# Recognition of a DUF4468 protein by a two-helix minibinder

The target was a DUF4468 domain-containing protein from an unclassified Emticicia.

Target sequence: MKKVLYLLLLSVFSSLTISAQDSSIPETSLFKVENDAVIWQKIYDLNVSAKEYLTFIKLKNCLEGIDTVQTTIIGKLKGFKPNTYGAARMSSPIYLFTAMIFADARIEIKENKYRVTLSNIKATDGLGIVDFETLYFKMLSKKTARPSFFKIDEPILNKNFDSFFEYKKITSDF

Starting binder: MTEEEAHEKGMKRFLALQARLKAQFDEMIAQLRAAGKSEAEIAAAKAEFYEFYYPERDELWGESYREYLESQKQ

In silico complex, binder last:
């Protein structure tokens, strides 16, 4: 009895220690690592029907190949060049000024909120298309995020993604 | 030198490097295909080329940034 409890405590303690050593991603970051792949995920409040959101996203015209299953919208985010929002030109990563970014998009709608998930995020690099992980991770590690990513890259990228997916009422166009 | 002028100069250098390396990259792929290499072999060669490309890219942009900083000293 005592030996089993002691081994369990050691196991839990070791797990906590390992997690603390490996945790470099801010809890506020919208970029997450799942199965060695980087995704972007954000939850939005929704004060209109799922039908109104679907109309909005179709008119936004930022997704290709839209398919709807129940209240889930699936599509491909059209390639775009980031708006840099006045980022410091010489100290920001070059890809923010030169790349086109692509992603798969999944939008899950519930009663008063929706969740946008971007996965298989890719970017152009002049030679071809590369996985976003090459921009997110330190070049040699592939397991440790670049610390500057959260200070420089993420605020810019979050604004770009919000510009596509954040619901805006359409009634003023006429 | 203004930041805008430095950025424009650095961007011209970056695009020139990218165009030169793109030509080399495409020629490498064409030669491998003409030699009958498999898609797996071509993918491995591409990966090796990126190990060359990324350090060249980062060094060139870093040089442009350092030139800008040096130009700001009075």

The site comprised a largely helical target patch, including Arg89, Met90, Ile94, Phe97 and Thr98, and a loop bearing Asp125 and Leu127, near Val130 and Leu135. The starting binder was the first running best. All structures and outcomes here were predicted, and none was measured.

## 1. Position 7

Phenylalanine was put in place of the binder's His7, which lay against target Arg89, Met90 and Phe97. Following this mutation, the complex was predicted to be far more stable, and the variant became the running best. Phe7 kept the same neighbors, so its nonpolar ring probably suited this largely hydrophobic surface better.

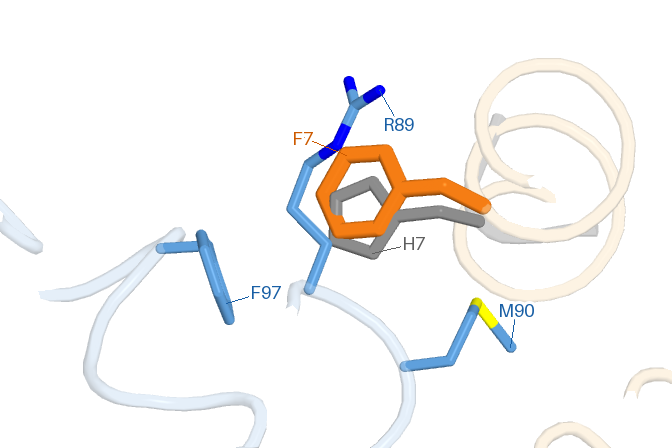
Phenylalanine (orange) in place of His7 (gray), with target Arg89, Met90 and Phe97 (blue). The close-ups each come from a single predicted structure, whose polar contacts are dashed; the text goes by what most predictions agree on, which may be fewer bonds.

## 2. Positions 50 and 57

This variant had phenylalanine in place of Tyr50, which hydrogen-bonded to target Asp125 and touched Leu127 and Val130, and valine in place of Arg57, which grazed target Ile94 and Leu135. Its complex was likely looser than with the running best. The binder shifted, Phe50 retained only Leu127, and Val57 met target Tyr95. Losing the bond to Asp125 may have contributed.

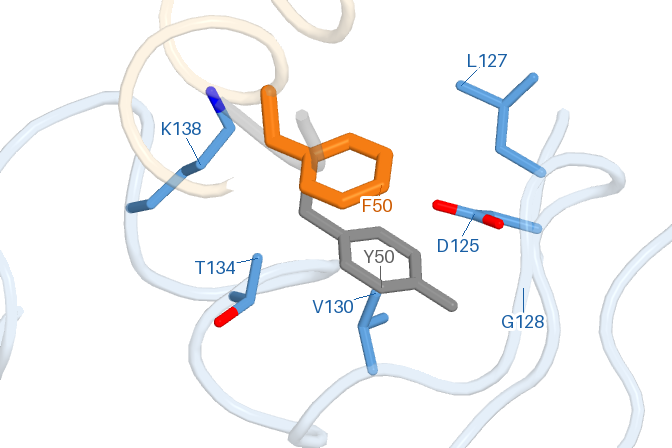
Phenylalanine in place of Tyr50, with target Asp125, Leu127 and Val130.

## 3. Positions 14 and 53

Tyrosine was put in place of Phe14, which contacted target Ile94 and Thr98, and asparagine in place of Tyr53, which touched target Leu127 and bonded to Asp125's backbone. For predicted binding, the pair was harmful. Tyr14 kept its neighbors, but Asn53 scarcely reached Leu127. Binder Tyr50 lost its bond to Asp125 while Arg57 gained a salt bridge there, suggesting a less favorable grip on the loop.

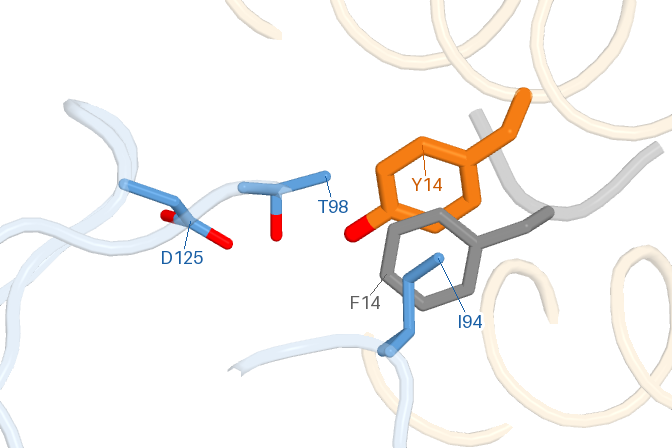
Tyrosine in place of Phe14, with target Ile94, Thr98 and Asp125.

## 4. Position 54

Tryptophan was put in place of Tyr54, which hydrogen-bonded to target Asp125 and touched Leu135. The resulting complex was computed to be less stable. Trp54 rested on target Thr134 and Leu135, which apparently did not repay the lost bond.

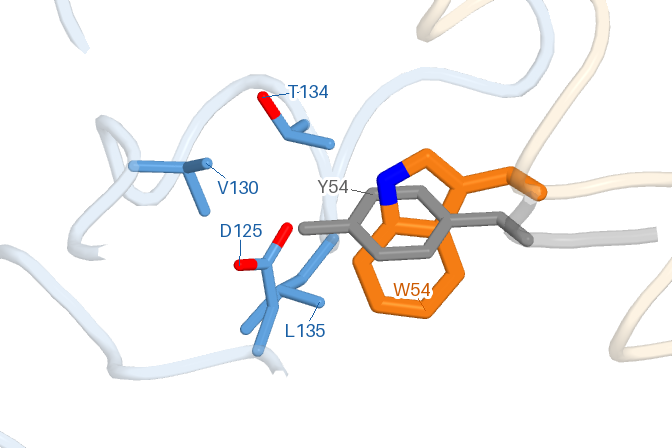
Tryptophan in place of Tyr54, with target Asp125, Thr134 and Leu135.

## 5. Position 61

This variant had tyrosine in place of Trp61, which covered target Met90 and Ile94 and bonded to Ser92's backbone. Its complex was likely far looser than with the running best. No reliable binding geometry emerged, leaving the cause uncertain; tyrosine may have been unable to combine packing with a backbone bond here.

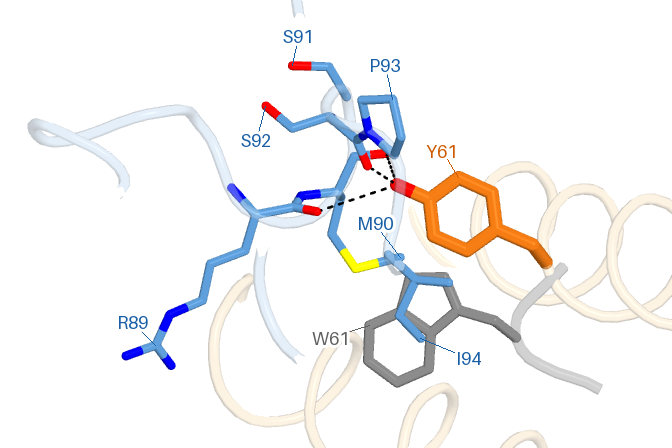
Tyrosine in place of Trp61, with target Met90, Ser92 and Ile94.

## 6. Position 54

Arginine was put in place of Tyr54, a partner of target Asp125 and Leu135. For predicted binding, this was harmful. Arg54 bonded to target Thr134's backbone but approached the like-charged Arg146. Binder Tyr50 and Tyr53 also lost their bonds to Asp125, although Arg57 gained a salt bridge. As with tryptophan, leaving Asp125 probably mattered.

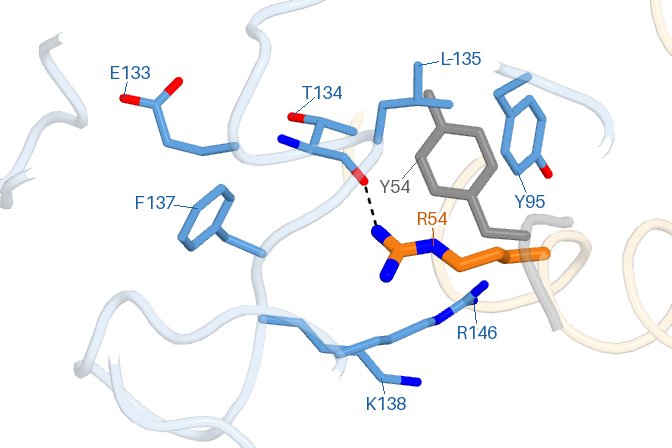
Arginine in place of Tyr54, with target Thr134, Leu135 and Arg146.

## 7. Position 51

Tryptophan was put in place of Glu51, which had no consistent target contact. Following this mutation, the modelled complex was far less stable. Trp51 reached target Met139, binder Glu4 gained a salt bridge to target Arg89, and binder Tyr53 stopped packing against Asp125. These changes did not explain so large a loss.

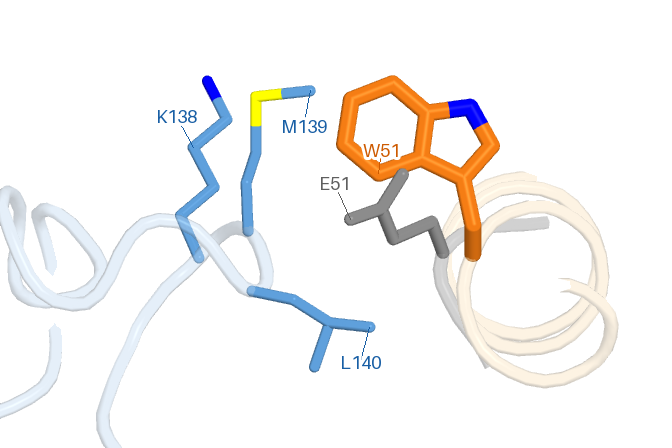
Tryptophan in place of Glu51, with target Lys138, Met139 and Leu140.

## 8. Positions 3, 21, 25 and 49

This variant had methionine in place of Glu3, which bonded to the backbone of target Arg89 and Met90. It also had valine in place of Leu21, arginine in place of Phe25 and tyrosine in place of Phe49; all had touched target Leu127, Leu21 only lightly. Its complex was likely far looser, and the binder could not be placed reliably. Lost backbone bonds and a more polar setting for Leu127 were both plausible causes.

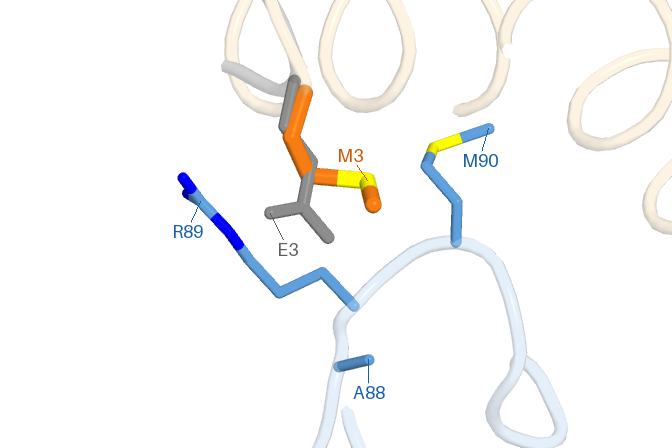
Methionine in place of Glu3, overlaid on the earlier pose, with target Ala88, Arg89 and Met90.

## 9. Positions 4, 13, 16 and 50

Glutamine was put in place of Glu4, which grazed target Arg89, and arginine in place of Tyr50, a partner of target Asp125, Leu127 and Val130. Glutamate in place of Arg13 and proline in place of Ala16 altered positions without consistent contacts. For predicted binding, the set was very harmful, yielding no dependable structure. Proline may have disrupted the first helix, but no mutation was isolated.

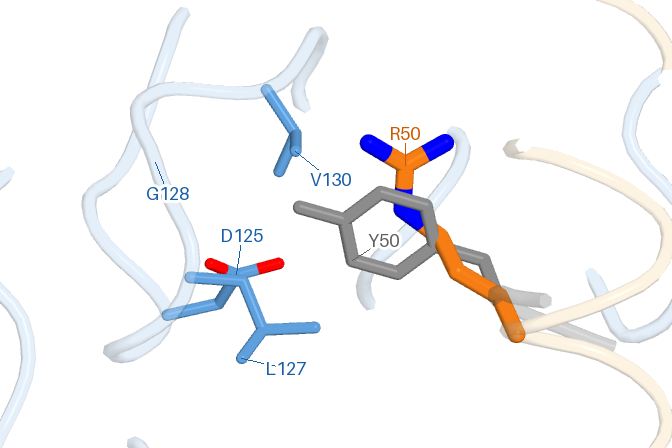
Arginine in place of Tyr50, overlaid on the earlier pose, with target Asp125, Leu127 and Val130.

## 10. Position 22

Serine was put in place of Lys22, which lay against target Leu127 and bonded to its backbone. The complex was then predicted to be less stable. Ser22 hardly reached Leu127, the binder shifted, and its tyrosines rearranged their bonds to the loop. Serine was probably too short to supply lysine's bond.

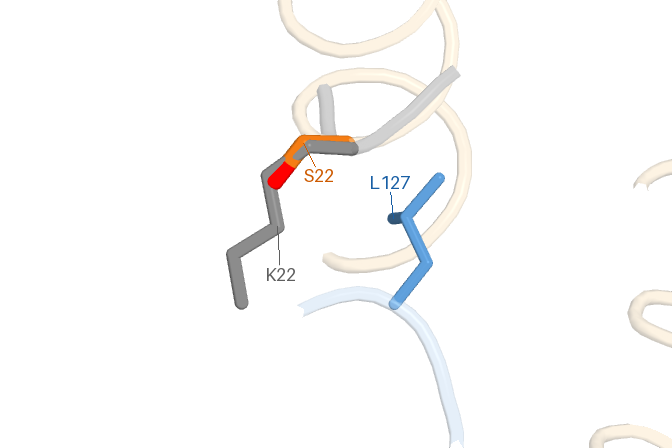
Serine in place of Lys22, with the old binder overlaid on the new pose beside target Leu127.

## 11. Position 25

This variant had leucine in place of Phe25, which rested on target Leu127. Its complex was likely looser than with the running best. Leu25 only brushed Leu127, binder Phe49 lost contact with it, and the bonds to target Asp125 rearranged. The broad ring probably enclosed Leu127 better.

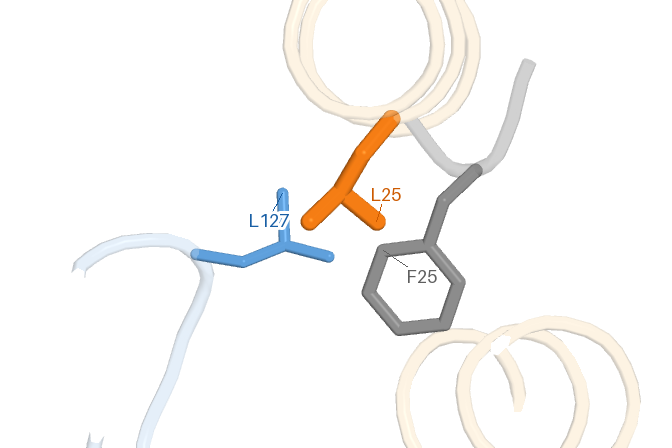
Leucine in place of Phe25, with target Leu127.

## 12. Positions 3, 50, 53 and 54

Threonine was put in place of Glu3, the backbone partner of target Arg89 and Met90. Glutamate in place of both Tyr50 and Tyr53, and tryptophan in place of Tyr54, altered residues bonded to target Asp125. For predicted binding, the combination was very harmful, and no trustworthy placement emerged. The new carboxylates may have repelled Asp125, compounding the cost already seen for Trp54.

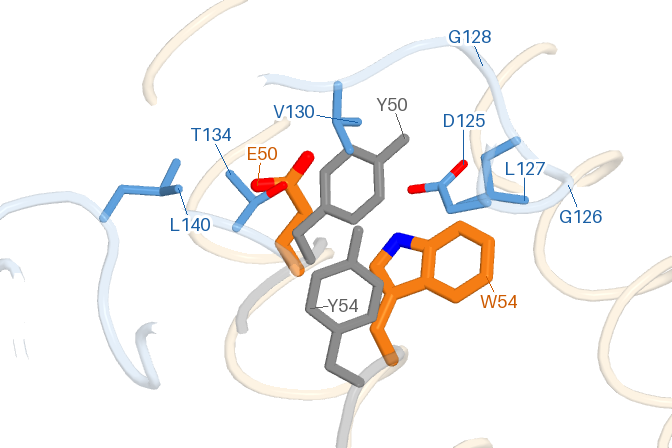
Glutamate in place of Tyr50 and tryptophan in place of Tyr54, overlaid on the earlier pose, with target Asp125, Leu127 and Thr134.

## 13. Position 3

Threonine alone was put in place of Glu3, which touched target Met90 and bonded to the Arg89 and Met90 backbone. Following this mutation, the computed complex was less stable. Thr3 merely grazed Met90, suggesting that the backbone bonds needed glutamate's reach and carboxylate.

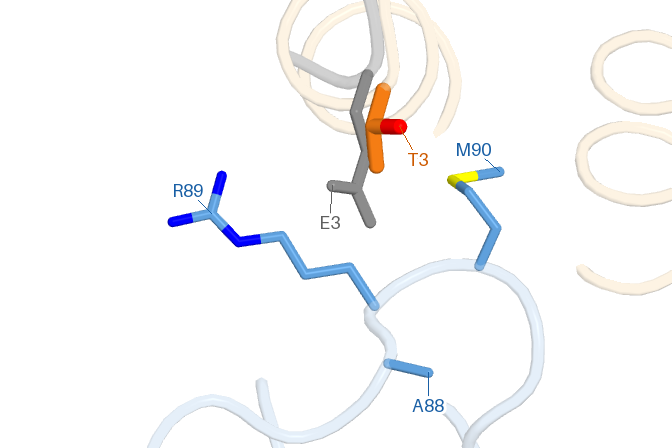
Threonine in place of Glu3, with target Ala88, Arg89 and Met90.

## 14. Positions 50 and 68

This variant had arginine in place of Tyr50, which bonded to target Asp125 and touched Leu127 and Val130, and tryptophan in place of Tyr68, which contacted target Met90. Its complex was likely tighter, and it became the running best. Arg50 formed a salt bridge with Asp125 while still touching Leu127 and Val130, and Trp68 remained on Met90. Either could have helped. Arg50's presence here suggested that variant 9 had suffered from its other mutations.

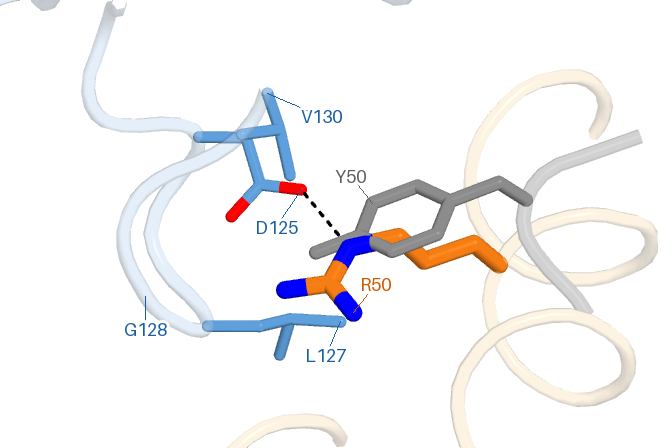
Arginine in place of Tyr50, with target Asp125, Leu127 and Val130.

## 15. Positions 4, 15, 57 and 61

Aspartate was put in place of Glu4, which grazed target Arg89, and tyrosine in place of Leu15, which had no consistent contact. Methionine in place of Arg57 and glutamate in place of Trp61 altered neighbors of target Ile94; Trp61 had also engaged Met90 and Ser92. For predicted binding, the set was beneficial, and it was carried forward.

Asp4 formed a salt bridge with Arg89, Tyr15 reached target Thr98, and Met57 brushed target Tyr95. Glu61 touched Ile94 and bonded to its backbone, perhaps supplying what tyrosine could not. Tryptophan was thus dispensable in this context, though no single mutation could be credited.

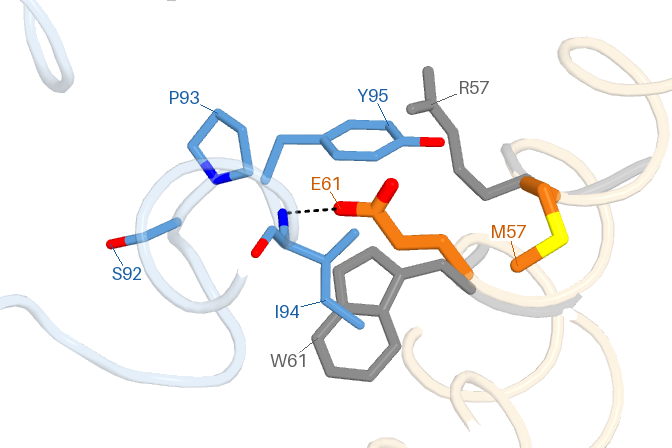
Glutamate in place of Trp61 and methionine in place of Arg57, with the old binder overlaid on the new pose beside target Ser92, Ile94 and Tyr95.

## 16. Positions 15 and 22

Phenylalanine was put in place of Tyr15, which touched target Thr98, and leucine in place of Lys22, which bonded to target Leu127's backbone. Following these mutations, the predicted complex was far less stable, with no reliable geometry. Like serine, leucine could not supply lysine's bond, although losing Tyr15's hydroxyl may also have mattered.

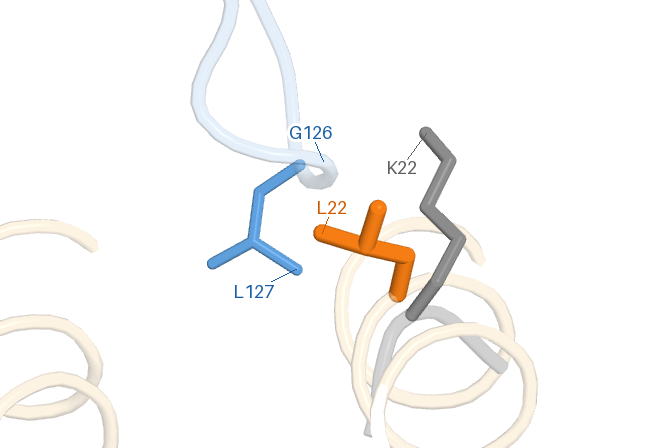
Leucine in place of Lys22, overlaid on the earlier pose, with target Gly126 and Leu127.

## The resulting design

Variant 15 was the overall best, carrying Asp4, Phe7, Tyr15, Arg50, Met57, Glu61 and Trp68. Its interface was modelled confidently, and it was predicted to bind far better than the starting binder.

Final binder: MTEDEAFEKGMKRFYALQARLKAQFDEMIAQLRAAGKSEAEIAAAKAEFREFYYPEMDELEGESYREWLESQKQ

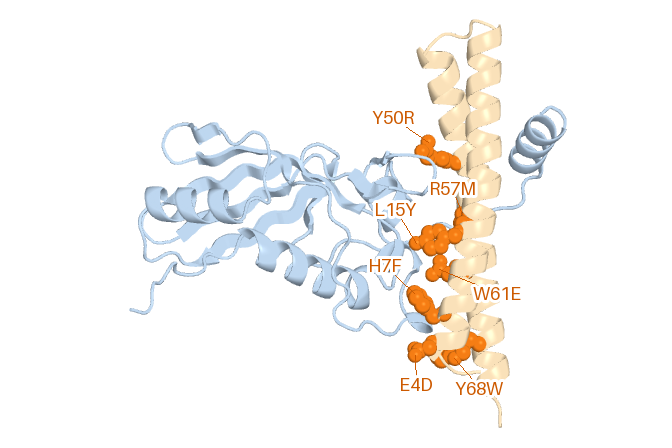
The final complex, with the target pale blue, the binder pale orange and the mutated side chains as orange spheres.

At the target's helical patch, the predictions favored a nonpolar ring at binder position 7, the only gain isolated, and glutamate at position 3 for backbone bonding. The best design also paired Asp4 with target Arg89, covered Met90 with Tyr65 and Trp68, set Met11, Phe14 and Tyr15 against Thr98, and bonded Glu61 to Ile94's backbone.

At the target's loop, the predictions favored aromatic cover for Leu127 from binder Phe25, Phe49 and Tyr53, with Lys22 reaching its backbone. Target Asp125 was best served by hydrogen-bond donors: binder Arg50, Tyr53 and Tyr54.

They disfavored shortening binder residues 3, 22 or 25, replacing Tyr54 with tryptophan or arginine, and introducing Trp51 or Tyr61. Acidic groups beside target Asp125 and proline within a binder helix also appeared worth avoiding, although both were tested only in combinations.